How can an antibody grip a surface where positive and negative side chains sit side by side, among scattered nonpolar patches? A charge that pairs with one target residue may repel its neighbor. The target here is a transcriptional regulator from Ligilactobacillus murinus, and the binder is an antibody Fv.

Target: MSNERDPLFMICPFTTTSRVVSGKWAVLVLFFLKDGPKRFGQLKKLLPDIAETTLTKQLRQLEKDKLIKRQVYPEVPPRVEYYLSPQGEAFKKVLDSIEEWGTNYIKYLQQTDN

Starting design: VH: QVQLQQSGADLVRPGASVKLSCTASGFTFGFPSLHWVKQRPEQGLEWIGRIYLDIGYTKYAPKFQDKATLTADTSSNTAYLQLSSLTSEDTAVYYCGRGDDLRSWGQGTTLTVSS VL: DIVMTQSQKLMSTSVGDRVSITCKASQIVSYKLAWYQQKPGQSPKPLIYLADERYTGVPDRFTGSGSGTDFTLTINNVQSDDLADYFCLQSFGSTRTFGAGTKLELK

All structures and mutation effects come from computational prediction of the interface, not from measurement. Numbering is sequential along each chain. Binder residues are marked heavy or light, and unmarked residues belong to the target. Each variant is made from the baseline, the best design so far.

Problem: What happens with heavy G to T at position 30, heavy D to S at position 100 and light S to R at position 30? Heavy D100 forms a salt bridge with K34 but lies against the like-charged D35. Heavy G30 grazes E89, and light S30 grazes K45.

Solution: Predicted affinity falls. No reliable pose emerges, so contacts cannot explain the loss.

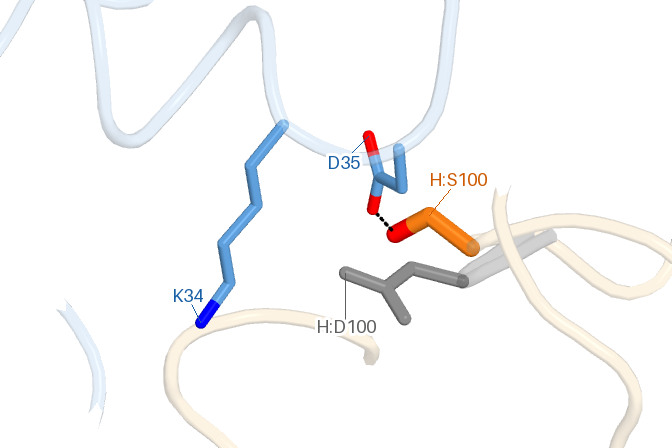
Heavy D to S at position 100 beside K34 and D35, with the old side chain gray, the new one orange and target residues blue. In every panel, a dashed line is a polar contact in that particular model; the text follows the consensus of the predictions, so the two can differ.

Problem: What about heavy D to S at positions 100 and 101, with light S to D at position 30? Both heavy aspartates sit near D35, and light S30 brushes K45.

Solution: This is a much poorer predicted binder. Its placement is uncertain, leaving the cause open.

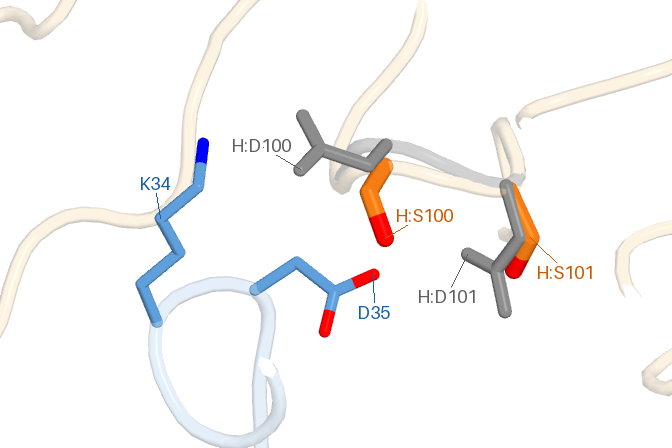
Heavy D to S at positions 100 and 101, overlaid on the earlier pose, with K34 and D35.

Problem: How do heavy D to T at position 100, heavy D to E at position 101 and light L to P at position 50 fare? The aspartates neighbor D35, while light L50 rests on Q42 and L46 and makes a backbone hydrogen bond with K45.

Solution: The calculation strongly disfavors them and settles on no dependable pose. Proline may distort the light-chain loop, but its effect is not isolated.

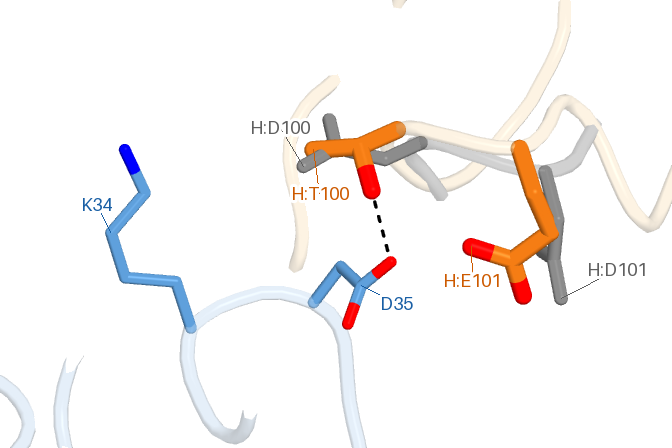
Heavy D to T at position 100 and D to E at position 101, with K34 and D35.

Problem: Light G93 has no steady contact with the target. What does G to L at position 93 do?

Solution: Predicted affinity rises, and this becomes the baseline. The leucine lies against E99, and light S94 gains a hydrogen bond to the same glutamate. These additions apparently outweigh losing the heavy F31 backbone bond to K92 and the heavy D100 salt bridge with K34.

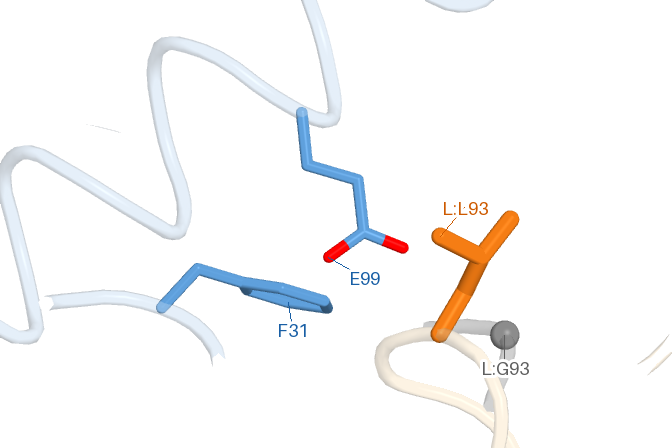
Light G to L at position 93, with the old binder overlaid on the new pose, beside target F31 and E99.

Problem: What follows from heavy F to R at position 31, heavy Y to S at position 52 and light K to M at position 32? Heavy F31 skims E89 and K92, heavy Y52 leans on K92, and light K32 pairs with D35 while touching L46.

Solution: The variant is a better predicted binder and is carried forward. Light M32 lies against D35 and L46, heavy S52 grazes E89, and heavy R31 has no steady partner. Heavy I55 now meets A90 and heavy Y57 meets K92, although heavy F29 leaves Y83 and light E53 loses its bridge to K45. Methionine plausibly suits the nonpolar L46, and the small serine may let its neighbors approach.

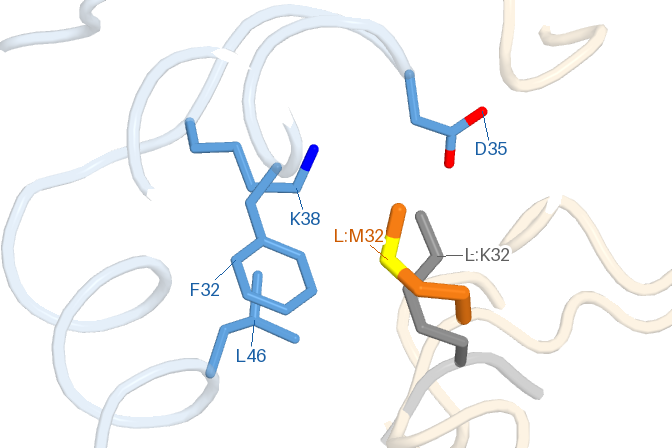
Light K to M at position 32, with target F32, D35, K38 and L46.

Problem: What comes of heavy D to K at position 101, heavy R to L at position 103 and light S to R at position 94? Heavy D101 bonds backbone to backbone with D35, heavy R103 brushes P37, and light S94 hydrogen-bonds to E99.

Solution: The set is disfavored by the calculation. Light R94 keeps the backbone bond to E99 and gains a salt bridge with E100, but heavy K101 makes only glancing contacts and heavy L103 no steady ones. Losing the D35 backbone bond and the serine's other bond to E99 may cost more than the bridge returns.

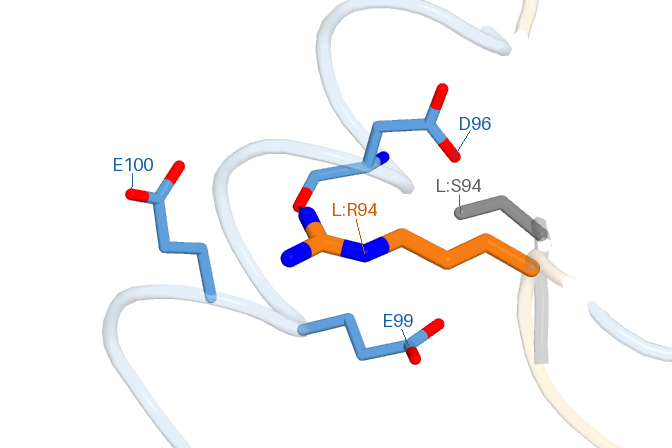
Light S to R at position 94, with D96, E99 and E100.

Problem: How about heavy F to N at position 29, light E to L at position 53 and light L to R at position 93? The old residues respectively graze Q71, pair with R39 and rest on E99.

Solution: Predicted affinity drops. Heavy N29 hydrogen-bonds to Y73, light L53 meets Q42 and light R93 pairs with E99. However, the R39 salt bridge, heavy Y57's packing on K92 and light F92's backbone bond to K34 disappear, which may tip the balance.

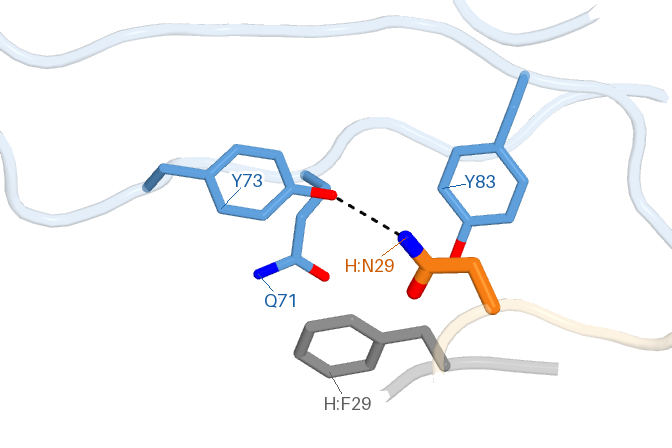
Heavy F to N at position 29, with Q71, Y73 and Y83.

Problem: What do heavy I to V at position 55, light Y to F at position 55 and light R to Y at position 96 do? Heavy I55 touches A90, light Y55 has no steady contact, and light R96 pairs with D35 near the positive K34.

Solution: They are predicted to be advantageous, and all join the baseline. Light Y96 lies against D35 and hydrogen-bonds to it, plausibly engaging the acid without repelling K34. Heavy V55 fits against E89 and A90, while light F55 stays out of contact. Heavy S33 and heavy S52 gain hydrogen bonds to K92 and E89, respectively, and heavy D100 trades a salt bridge with K92 for a backbone bond with D35. No single mutation can take the credit.

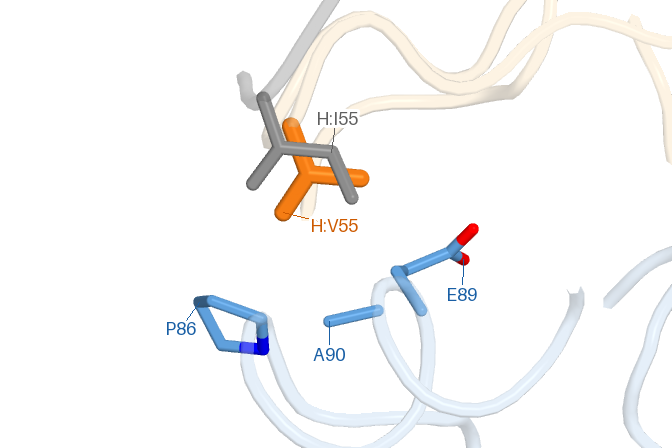
Heavy I to V at position 55, with P86, E89 and A90.

Problem: What results from heavy D to F at position 54, heavy D to Y at position 100 and light L to I at position 93? Heavy D54 touches P86 near E89, heavy D100 lies along D35, G36 and P37, and light L93 rests on E99.

Solution: Predicted affinity falls sharply. Heavy F54 covers P86 and E89, heavy Y100 keeps its backbone bond but moves its packing to D35 and K38, and light I93 scarcely reaches E99. A bulky ring at the target loop, or isoleucine's different branching, may spoil the fit.

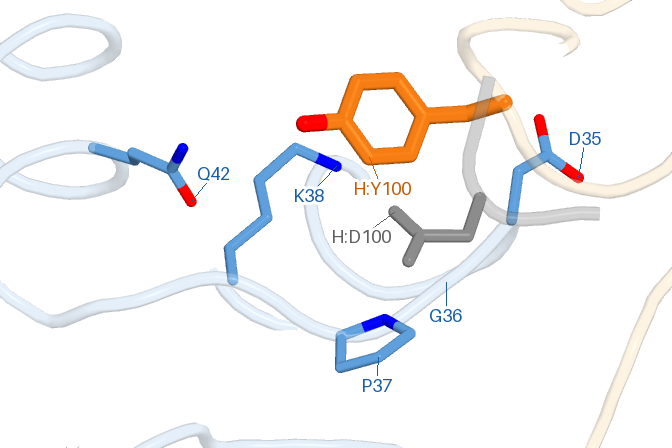
Heavy D to Y at position 100, with D35, G36, P37, K38 and Q42.

Problem: And heavy D to N at position 100, light F to Y at position 92 and light Y to L at position 96? Heavy D100 and light Y96 both hydrogen-bond to D35, and light F92 sits against target F31 and F32.

Solution: This is a poorer predicted binder. Light Y92 keeps the aromatic contacts and heavy N100 keeps the backbone bond. Likelier costs are that light L96, lacking a hydroxyl, loses D35, and that heavy N100 no longer rests on G36 and P37.

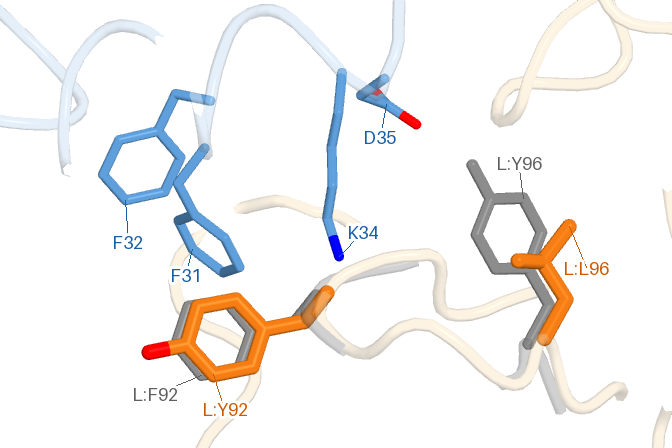
Light F to Y at position 92 and Y to L at position 96, with target F31, F32, K34 and D35.

Problem: What is the effect of heavy G to T at position 30, heavy D to S at position 54 and light Y to D at position 31? Heavy G30 grazes Y83, heavy D54 touches P86, and light Y31 lies across K45 and L46.

Solution: The combination is predicted to be very damaging. Heavy T30 settles against Y83, but heavy S54 and light D31 hardly reach their partners. A broad ring seems to serve K45 and L46 better than a short acid, despite lysine's positive charge.

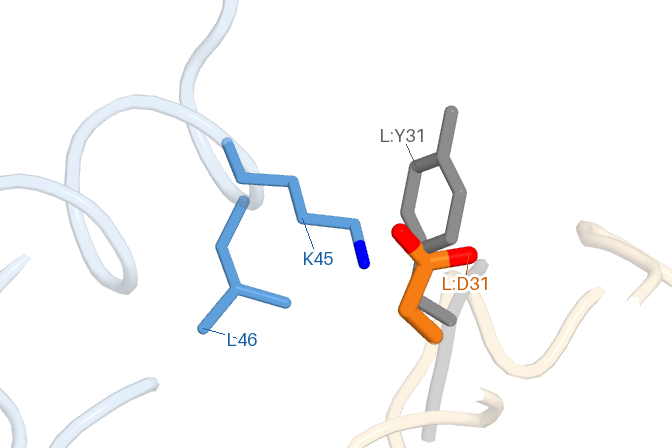
Light Y to D at position 31, with K45 and L46.

Problem: How do heavy G to S at position 30, heavy V to K at position 55 and light S to T at position 91 fare? Heavy G30 skims Y83, heavy V55 fits against E89 and A90, and light S91 brushes K34 and D35.

Solution: They are heavily disfavored by the calculation. Neither new heavy residue holds a contact, light T91 only grazes D35, and heavy S33 loses its bond to K92. Lysine forms no bridge with E89, suggesting that this spot prefers compact nonpolar packing.

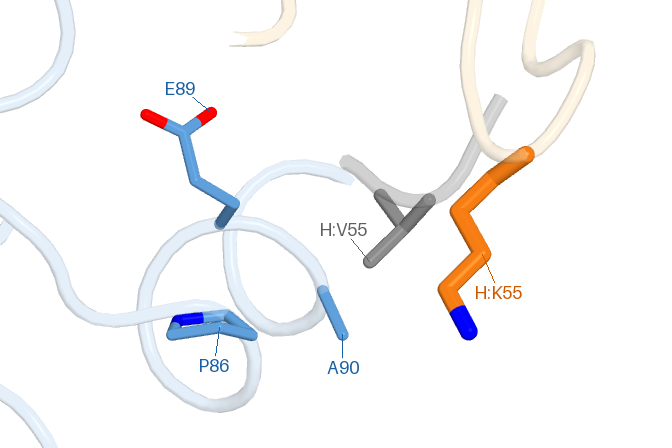
Heavy V to K at position 55, with P86, E89 and A90.

Problem: Light Y49, a framework residue, lightly touches R39 and Q42. What does Y to T at position 49 do?

Solution: Predicted affinity declines. The threonine has no steady contact, and heavy D100 shifts its packing from P37 to D35. The ring may help position the surrounding interface.

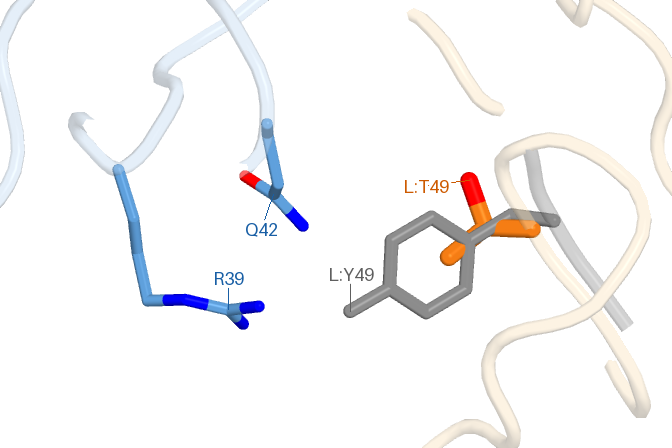
Light Y to T at position 49, with R39 and Q42.

Problem: What about heavy G to T at position 30, light Y to K at position 31 and light Y to R at position 96? Heavy G30 grazes Y83, light Y31 covers K45 and L46, and light Y96 hydrogen-bonds to D35.

Solution: The calculation disfavors this variant. Heavy T30 meets Y83 and light R96 restores a salt bridge with D35, but light K31 only skims L46. Heavy D100 loses its backbone bond to D35, and light D52 its bridge to K45. Added positive charge may sit poorly among the target's lysines.

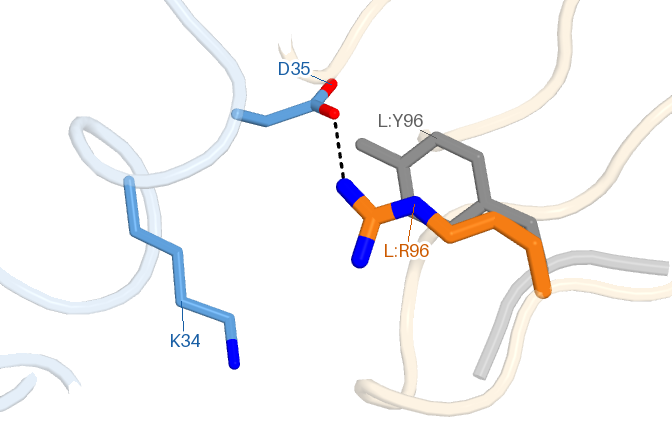
Light Y to R at position 96, with K34 and D35.

Problem: Heavy D100 bonds to the D35 backbone and rests on G36 and P37. What happens with D to K at position 100 alone?

Solution: Predicted affinity plunges, and no trustworthy pose remains. Repulsion from K34, K38 or K92 is possible, though there are no contacts to confirm it.

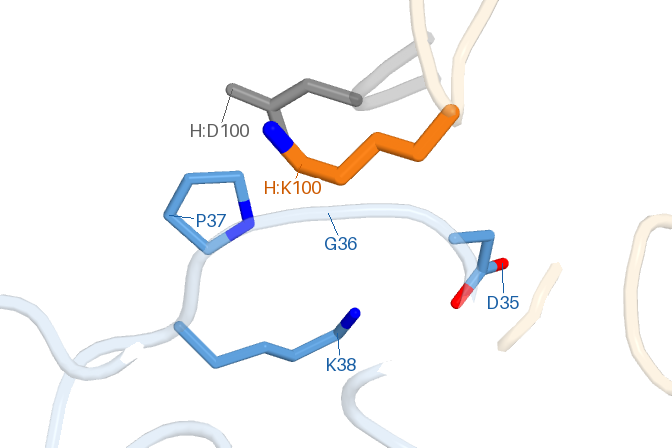
Heavy D to K at position 100, with D35, G36, P37 and K38.

Problem: What follows from light D to E at position 52, light S to L at position 94 and light Y to K at position 96? The aspartate pairs with K45, the serine hydrogen-bonds to E99, and the tyrosine to D35.

Solution: The result is a far poorer predicted binder, with a shifted pose. Light E52 keeps the salt bridge, but light L94 merely rests on E99, light K96 finds no partner, and heavy Y57 loses its bond to target D96. The missing hydrogen bonds probably contribute.

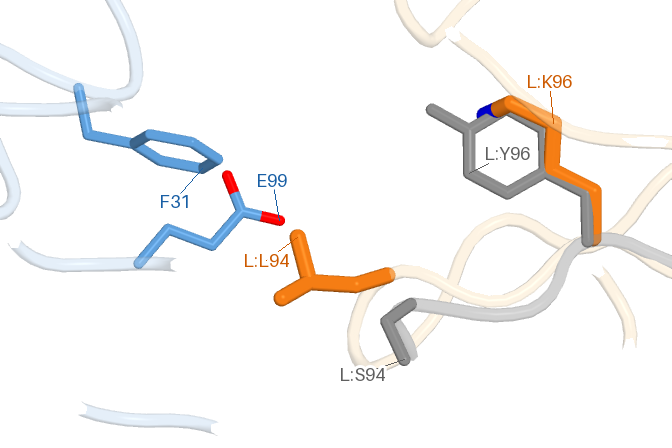
Light S to L at position 94 and Y to K at position 96, with the old binder overlaid on the new pose, beside target F31 and E99.

The best design carries heavy R31, S52 and V55 together with light M32, F55, L93 and Y96. It is a far better predicted binder than the start, and its interface is modelled with confidence.

Final design: VH: QVQLQQSGADLVRPGASVKLSCTASGFTFGRPSLHWVKQRPEQGLEWIGRISLDVGYTKYAPKFQDKATLTADTSSNTAYLQLSSLTSEDTAVYYCGRGDDLRSWGQGTTLTVSS VL: DIVMTQSQKLMSTSVGDRVSITCKASQIVSYMLAWYQQKPGQSPKPLIYLADERFTGVPDRFTGSGSGTDFTLTINNVQSDDLADYFCLQSFLSTYTFGAGTKLELK

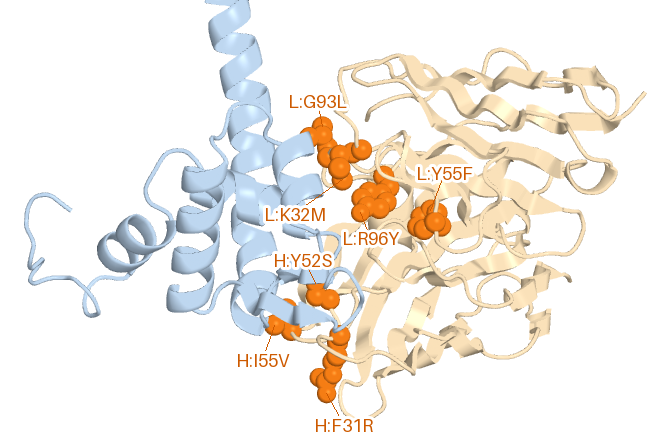
The final complex, with the target pale blue, the binder pale orange and side chains that differ from the start as orange spheres.

The predictions favor uncharged packing over much of this charged site. Aromatic rings suit heavy F29 against Y73 and Y83, heavy Y57 along K92, K93 and D96, light Y31 across K45 and L46, and light F92 against target F31 and F32. Nonpolar chains suit heavy V55 at A90, light M32 and light L50 at L46, and light L93 at E99.

They also favor neutral hydrogen-bonding groups: light Y96 for D35, light S94 for E99, heavy S52 for E89 and heavy S33 for K92. Salt bridges remain from heavy R50 to target D96, light D52 to K45 and light E53 to R39.

Single mutations give the clearest support for light L93, light Y49 and heavy D100, and every variant replacing that aspartate is disfavored. The other preferences are inferred from grouped mutations or modelled contacts. The calculations argue against trading interface tyrosines for smaller or charged residues, giving up the hydrogen bonds to D35 and E99, or adding lysine or arginine simply because a target acid is nearby.